# Shaping an antibody interface against an Agromyces aldolase

The starting design is an antibody Fv modelled against ketohydroxyglutarate aldolase from Agromyces, possibly just one domain of that protein.

Target: MSEPDAPGGRRVHVTVTGRGVDDALADLRDAGLEVDEALRGLGIVTGRAAPDAVERMRGLPGVTVEPEDQVQLPPPDAPVQ

Starting design: VH: DVQLQESGPGLVKPSQSLSLTCSVTGYSITSVLLLNWIRQFPGNKLEWMGYINRYGGSIYNPSLKNRVSITRDTSKNQFFLKLNSVTAEDTARYYCTRQDYLIAYWGQGTLVTVSA VL: DIVMTQSQKFMSTSVGDRVSITCKASQNIESYLAWYQQKPGQSPKLLIYSASTRFTGVPDRFTGSGSGTDFTLTINNMKSEDLADYFCQQFYDAPLTFGAGTKLELK

Predicted starting complex, target first:
Amino acid sequence: MSEPDAPGGRRVHVTVTGRGVDDALADLRDAGLEVDEALRGLGIVTGRAAPDAVERMRGLPGVTVEPEDQVQLPPPDAPVQ
Amino acid sequence: DVQLQESGPGLVKPSQSLSLTCSVTGYSITSVLLLNWIRQFPGNKLEWMGYINRYGGSIYNPSLKNRVSITRDTSKNQFFLKLNSVTAEDTARYYCTRQDYLIAYWGQGTLVTVSA
Amino acid sequence: DIVMTQSQKFMSTSVGDRVSITCKASQNIESYLAWYQQKPGQSPKLLIYSASTRFTGVPDRFTGSGSGTDFTLTINNMKSEDLADYFCQQFYDAPLTFGAGTKLELK
Repeated sequence: MSEPDAPGGRRVHVTVTGRGVDDALADLRDAGLEVDEALRGLGIVTGRAAPDAVERMRGLPGVTVEPEDQVQLPPPDAPVQ
Repeated sequence: DVQLQESGPGLVKPSQSLSLTCSVTGYSITSVLLLNWIRQFPGNKLEWMGYINRYGGSIYNPSLKNRVSITRDTSKNQFFLKLNSVTAEDTARYYCTRQDYLIAYWGQGTLVTVSA
Repeated sequence: DIVMTQSQKFMSTSVGDRVSITCKASQNIESYLAWYQQKPGQSPKLLIYSASTRFTGVPDRFTGSGSGTDFTLTINNMKSEDLADYFCQQFYDAPLTFGAGTKLELK
């Protein structure tokens, strides 16, 4: 039992609806989210979380958590029309 | 190709409601991050009115939130703007847009004139 | 609300010139800034995002610079098709806000 835990957790996208993003950030950090980026204007927070932290975050009001999967969100440089 | 097209009445009387439809082709509206309504006034000033996120939650510009509603119908792949109690100051070109972190895809815009 | 100020409403220029359009934010927005081009009768088109990254298909003569509060769009070797309105827009916080625009005109 002497080996250190693996660093980080899995990457997640968090959508915040109906509440302030900065207020949600406090709750998300308390739940165990390691924040990478907060896109306040878009209601999105990205970061890493262990599985138990993900479950805690899913219990928060106005919060939807998805595992980061490259096919679940459009890429930032989607084709121009 | 990604396509957004605005439709609705071009002339609205004061005190009535303005209702617009954005019809989306080429992708499902549930697969994008955000869908916006943005308007452009005479004189070119742009104003973000609000967005609807991929889960159907809406966020509005605080200056408009008690007059504006943004909703969607995923079975028709459409989303809607309703603006209540309009005045001549609501005369503008109204755009629907797709936001994927950026506002990169715009409809052609539809002119709405508010006049007696 | 974050106010985006484009102090130059009009700029007179000539083909071949280097043109710089400025945009100032009322608070630190890091690099969460976009530039749009709009030609008469058209919808805005994205040129630059994240302050300095060109969107797909945008010619190399367009460059964006700045961070924090002061931003610049530079057009090197201006061409006649670049005559348009240019808008900055922040996506740091809601409500999303735009500058009032800068119109490039021939001199």

Numbering runs sequentially along each chain. VH Leu34, Tyr51 and Tyr101 gather around target Leu42, while VL Tyr92 forms a backbone-to-backbone hydrogen bond with target Gly41. VL Tyr32 hydrogen-bonds to target Glu37 and VH Tyr55 to target Glu66, and CDR-H3 reaches the target's proline-rich tail.

All structures and binding changes here are computed predictions, not measurements. Each trial alters the baseline, the best design so far.

## 1. VH Arg98Leu

VH Arg98, in CDR-H3, only grazes target Pro74. Predicted binding by the Arg98Leu variant resembles that of the baseline, so arginine stays. Leucine finds no steady contact, and the pose shifts, moving VH Asp100 from target Pro74 to Leu73. The arginine appears to contribute little in this design.

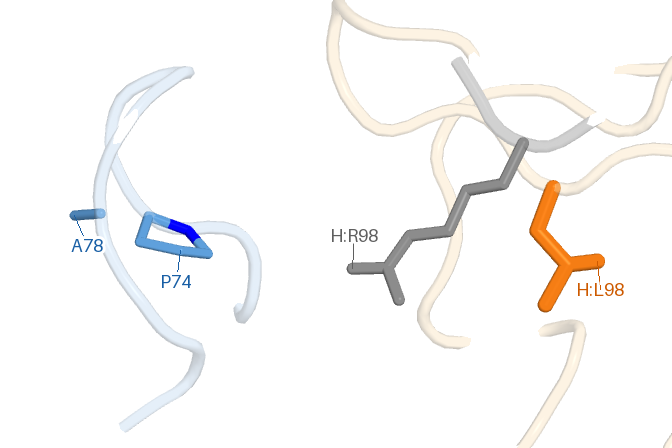
VH Arg98Leu is shown with target Pro74 and Ala78, with the old side chain gray, the new one orange and target residues blue. Only one of the repeated predictions is pictured each time, with dashes for its possible hydrogen bonds; the text goes by what most predictions agree on, which may be fewer bonds.

## 2. VH Ser58Ala + Ile59Thr

In CDR-H2, Ser58 has no steady target contact and Ile59 brushes target Gly18. In this variant, predicted recognition improves over the baseline, and both swaps are kept. Ala58 lightly touches target Thr17, Thr59 makes no lasting contact, and VH Tyr51 gains a hydrogen bond to the target Gly41 backbone. The benefit may be indirect, through how the loop sits, and neither swap can be credited alone.

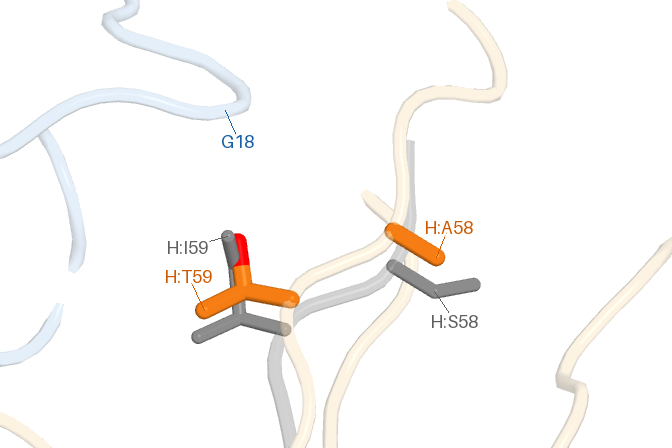
VH Ser58Ala + Ile59Thr is shown with target Gly18.

## 3. VL Ala94Val

VL Ala94, in CDR-L3, just reaches target Arg40 and Gly41. The Ala94Val variant is predicted to bind more tightly and becomes the baseline. Valine rests against Gly41, although VH Leu33 loses target Leu73. Glycine leaves its backbone exposed, and a slightly larger nonpolar side chain probably covers it better.

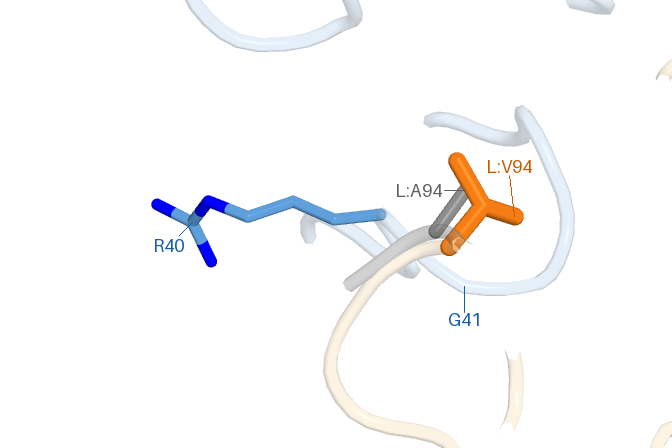
VL Ala94Val is shown with target Arg40 and Gly41.

## 4. VH Tyr55Ile + Tyr101Asp

VH Tyr55, in CDR-H2, lies against target Thr15, Thr64 and Glu66, hydrogen-bonding to the last. VH Tyr101, in CDR-H3, bonds to target His13 and covers Leu39, Leu42 and Leu73. Predicted binding trails the baseline by far, and no reliable pose emerges. Placing a charge among leucines is plausibly costly, but either swap could be responsible.

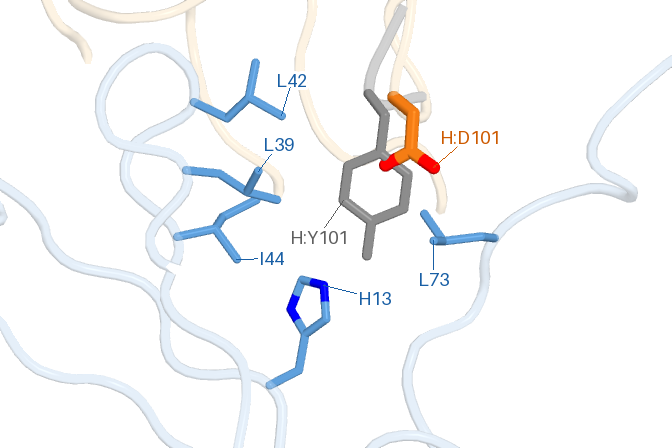
VH Tyr101Asp is overlaid on the baseline pose with target His13, Leu39, Leu42, Ile44 and Leu73.

## 5. VH Tyr51Trp + VL Phe91Val

VH Tyr51, in CDR-H2, covers target Gly41 and Leu42 and bonds to the Gly41 backbone. VL Phe91, in CDR-L3, skims the same glycine. Modelled recognition is far poorer than in the baseline, and the binder cannot be placed with confidence. Tryptophan lacks the hydroxyl and may crowd this site, though valine's effect cannot be separated.

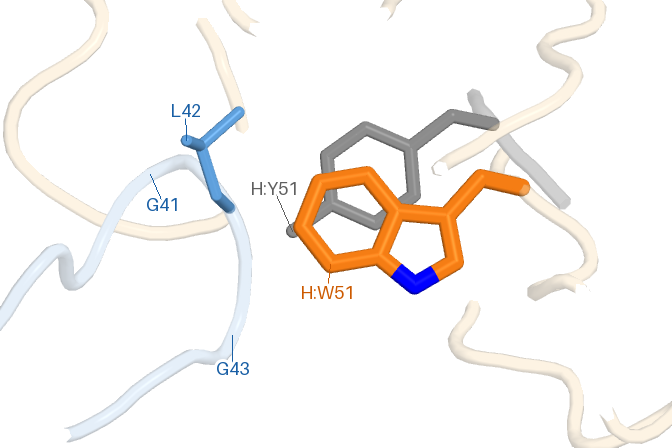
VH Tyr51Trp is shown with target Gly41, Leu42 and Gly43.

## 6. VL Phe55Met + Tyr92Ser

VL Phe55, in CDR-L2, touches target Asp77. VL Tyr92, in CDR-L3, leans on target Arg40 and bonds to Gly41. The variant is expected to bind less tightly than the baseline. Methionine still meets Asp77, and serine keeps the Gly41 bond, which needs only backbone, but loses Arg40. That lost packing may outweigh contacts gained elsewhere with target Leu73 and Pro76.

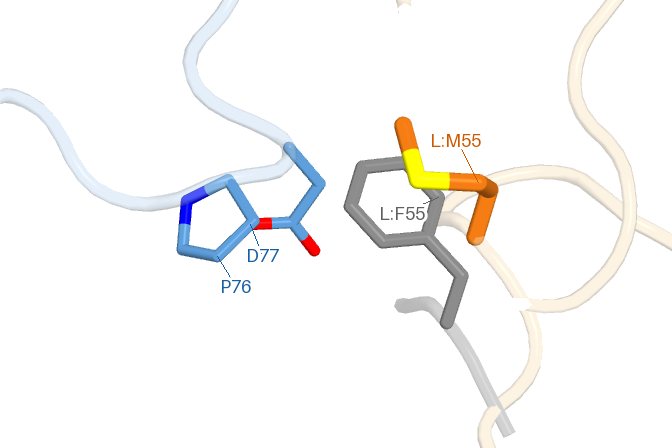
VL Phe55Met is shown with target Pro76 and Asp77.

## 7. VH Asp100Glu + VL Asp93Tyr

VH Asp100, in CDR-H3, contacts target Pro74, and VL Asp93, in CDR-L3, contacts target Arg40. Computed binding falls behind that of the baseline. Both contacts survive, and Tyr93 adds a hydrogen bond to target Asp22, so the contacts do not explain the decline.

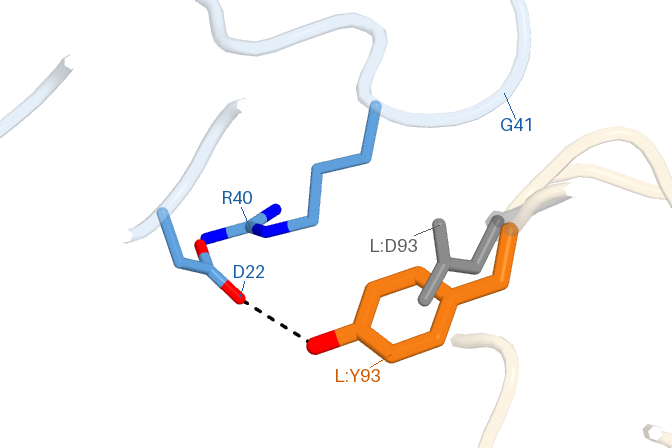
VL Asp93Tyr is shown with target Asp22, Arg40 and Gly41.

## 8. VL Tyr32Phe

VL Tyr32, in CDR-L1, sits against target Glu37 and Leu39 and hydrogen-bonds to the glutamate. Predicted recognition about equals that of the baseline, which is retained. Phenylalanine loses Glu37 but keeps Leu39, suggesting that the hydroxyl is dispensable here.

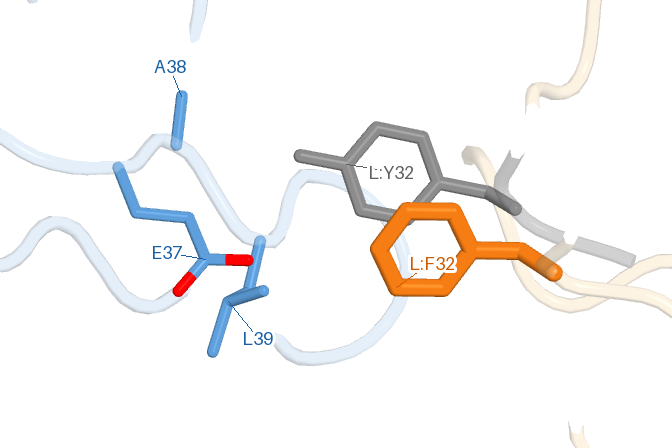
VL Tyr32Phe is shown with target Glu37, Ala38 and Leu39.

## 9. VH Tyr51Ser + VL Phe55Trp

VH Tyr51 holds target Gly41 and Leu42, while VL Phe55 meets target Asp77. The variant is predicted to bind far less tightly than the baseline, and it has no dependable pose. Serine is probably too short to replace the tyrosine's contacts, and the bulky tryptophan may add to the cost.

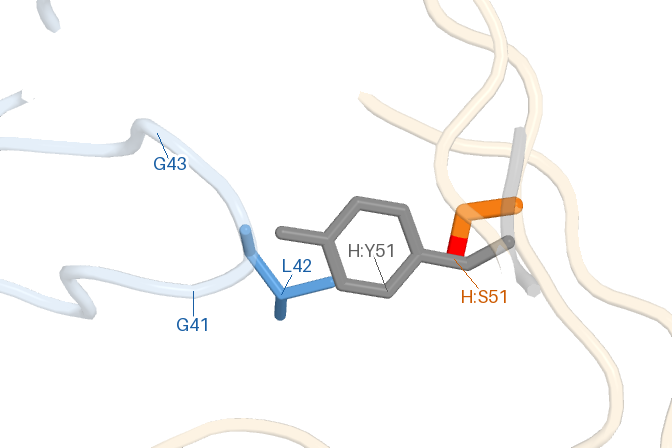
VH Tyr51Ser is shown with target Gly41, Leu42 and Gly43.

## 10. VL Ser31Lys + Phe91Leu

VL Ser31, in CDR-L1, has no steady partner on the target, and VL Phe91 only brushes target Gly41. Predicted binding far surpasses that of the baseline, and both swaps carry forward.

Lys31 forms a salt bridge with target Glu37, while Leu91 lightly touches target Gly41 and Leu42. The pose shifts, bringing VH Ser31 and Val32 onto target Pro74 and VH Leu33 back onto Leu73, while VH Tyr101 leaves Leu42 and VL Asp93 leaves Arg40. Charge pairing and reseating may both help, but the swaps are not tested apart.

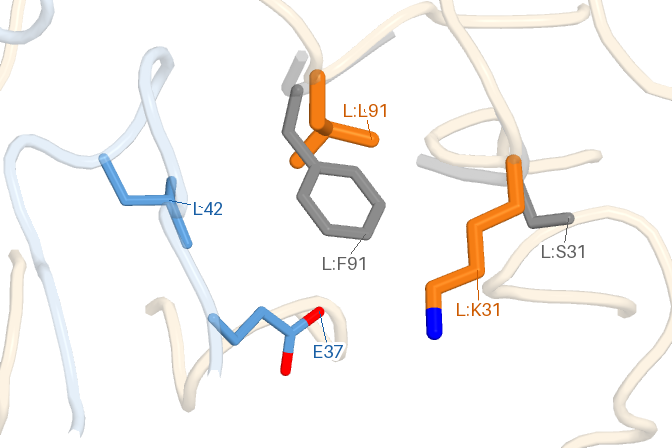
VL Ser31Lys + Phe91Leu is shown with target Glu37 and Leu42.

## 11. VH Tyr105Glu

VH Tyr105, in CDR-H3, rests on target Pro76. In the Tyr105Glu variant, modelled recognition is far poorer than in the baseline. Glutamate makes no steady contact, the pose shifts, and VH Tyr27, Ser31 and Val32 lose target Pro74. Aromatic rings stack well against proline, so this one probably helps hold the tail.

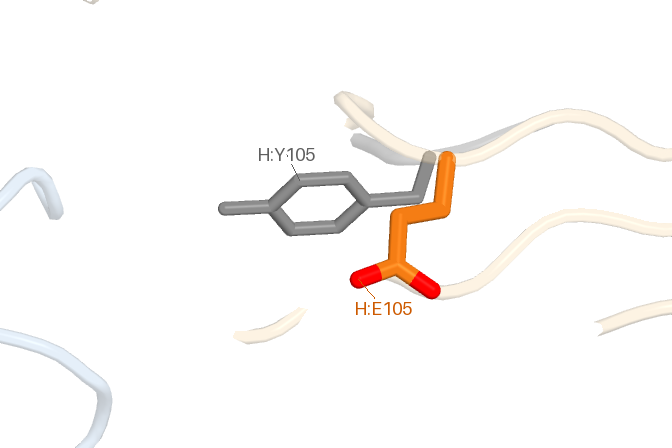
VH Tyr105Glu is shown with the baseline binder overlaid on the variant's pose, with no target residue near enough to draw.

## 12. VH Tyr101Pro + VL Tyr92Leu

VH Tyr101 now bonds to target His13 and contacts Leu39 and Leu73. VL Tyr92 lies along target Arg40 and hydrogen-bonds to it and to Gly41. The variant is expected to bind much more weakly than the baseline. In a shifted pose, proline meets target Leu42 and Pro74, leucine keeps only the backbone bond, and CDR-H1 slips off Pro74. Losing either tyrosine could matter, as could proline's constraint on the loop.

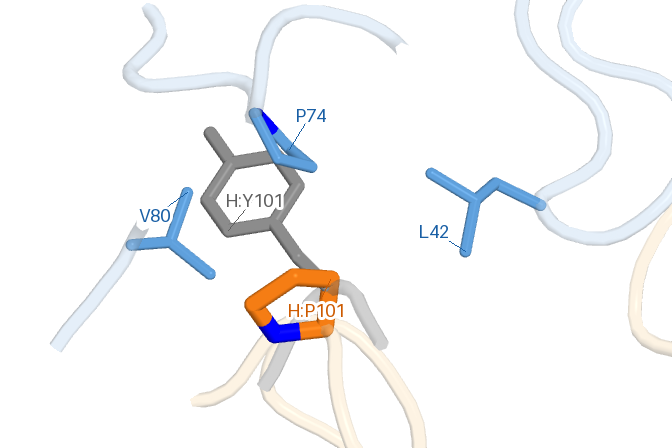
VH Tyr101Pro is shown with target Leu42, Pro74 and Val80, with the baseline binder overlaid on the variant's pose.

## 13. VH Arg98Thr + VL Tyr32Met

VH Arg98 now presses on target Pro74 and bonds to its backbone, while VL Tyr32 engages target Glu37 and Leu39. Computed binding falls far short of the baseline. The pose shifts, threonine loses Pro74, methionine retains only Leu39, and the VL Lys31 salt bridge disappears. Both positions tolerate other swaps in trials 1 and 8, so the arginine may matter more in the newer pose, or position 32 may need its ring.

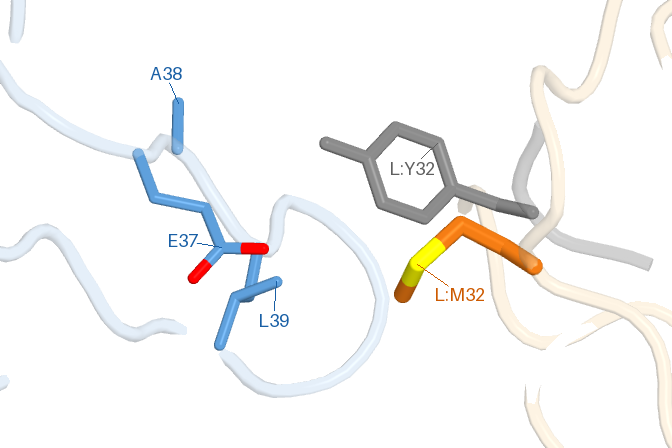
VL Tyr32Met is shown with target Glu37, Ala38 and Leu39.

## 14. VH Leu35Trp + Gln99Leu

VH Leu35, in CDR-H1, has no steady target contact, and VH Gln99, in CDR-H3, touches target Leu42. Predicted recognition is much poorer than in the baseline. Leu99 keeps that contact and Trp35 gains none, but the pose shifts, moving CDR-H1 from target Pro74 toward Val71 and Glu66. Tryptophan's bulk may disturb the loops from within, though the leucine could also contribute.

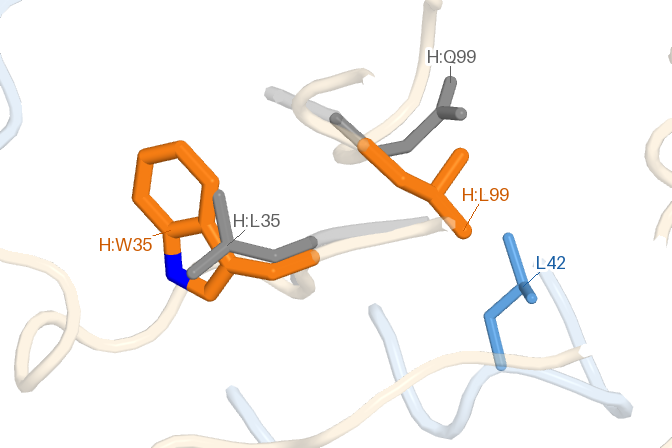
VH Leu35Trp + Gln99Leu is shown with target Leu42, with the baseline binder overlaid on the variant's pose.

## 15. VH Tyr51Asp

VH Tyr51 covers target Gly41 and Leu42 and now bonds to the backbone of both. The Tyr51Asp variant is predicted to bind less tightly than the baseline. Aspartate merely grazes Gly41, VH Ser31 and Val32 lose target Pro74, and VH Arg54 loses a salt bridge with target Glu66. Consistent with trials 5 and 9, this site seems to suit tyrosine's combination of ring and hydroxyl.

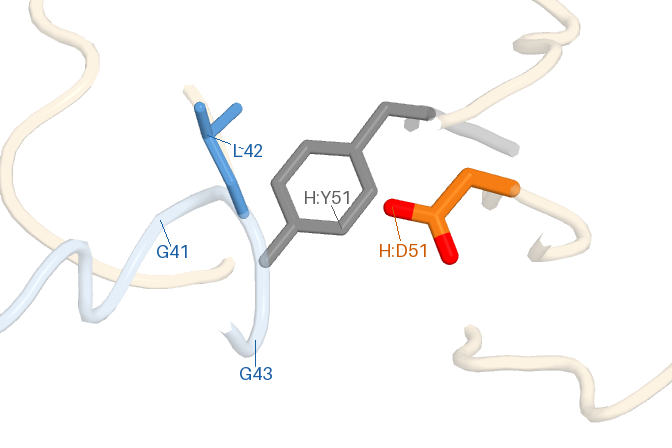
VH Tyr51Asp is shown with target Gly41, Leu42 and Gly43.

## The final design

The best design comes from trial 10 and carries VH Ser58Ala + Ile59Thr and VL Ser31Lys + Phe91Leu + Ala94Val. Its predicted binding is far better than that of the start, and its interface is modelled with confidence.

Final sequence: VH: DVQLQESGPGLVKPSQSLSLTCSVTGYSITSVLLLNWIRQFPGNKLEWMGYINRYGGATYNPSLKNRVSITRDTSKNQFFLKLNSVTAEDTARYYCTRQDYLIAYWGQGTLVTVSA VL: DIVMTQSQKFMSTSVGDRVSITCKASQNIEKYLAWYQQKPGQSPKLLIYSASTRFTGVPDRFTGSGSGTDFTLTINNMKSEDLADYFCQQLYDVPLTFGAGTKLELK

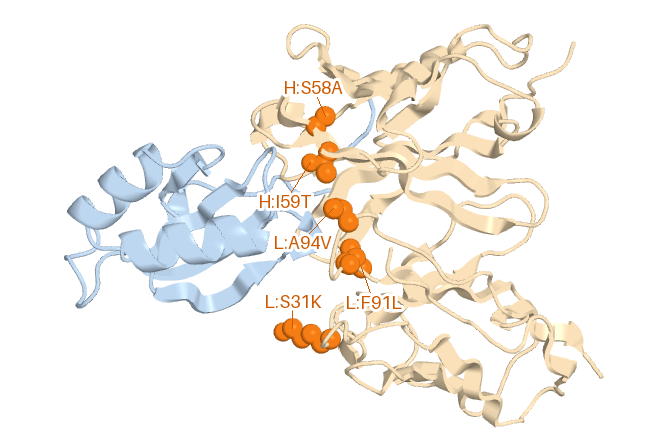
The final complex shows the target in pale blue, the binder in pale orange and side chains that differ from the start as orange spheres.

## What this target wants

The predictions favor close cover of target Gly41 and Leu42, with tyrosine at VH 51 for packing and backbone hydrogen bonds, and valine over alanine at VL 94. On the target's tail, they favor tyrosine at VH 105 against Pro76, with CDR-H1 and VH Arg98 around Pro74.

Paired swaps give less certain support to tyrosines at VH 55, VH 101 and VL 92, and to lysine at VL 31 facing target Glu37, together with leucine at VL 91. At VL 32, the ring may matter more than the hydroxyl.

The predictions argue against trading these tyrosines for acidic or small residues and, more tentatively, against tryptophan at VH 35 or 51. Changes that pull CDR-H1 off target Pro74 consistently accompany weaker predicted binding.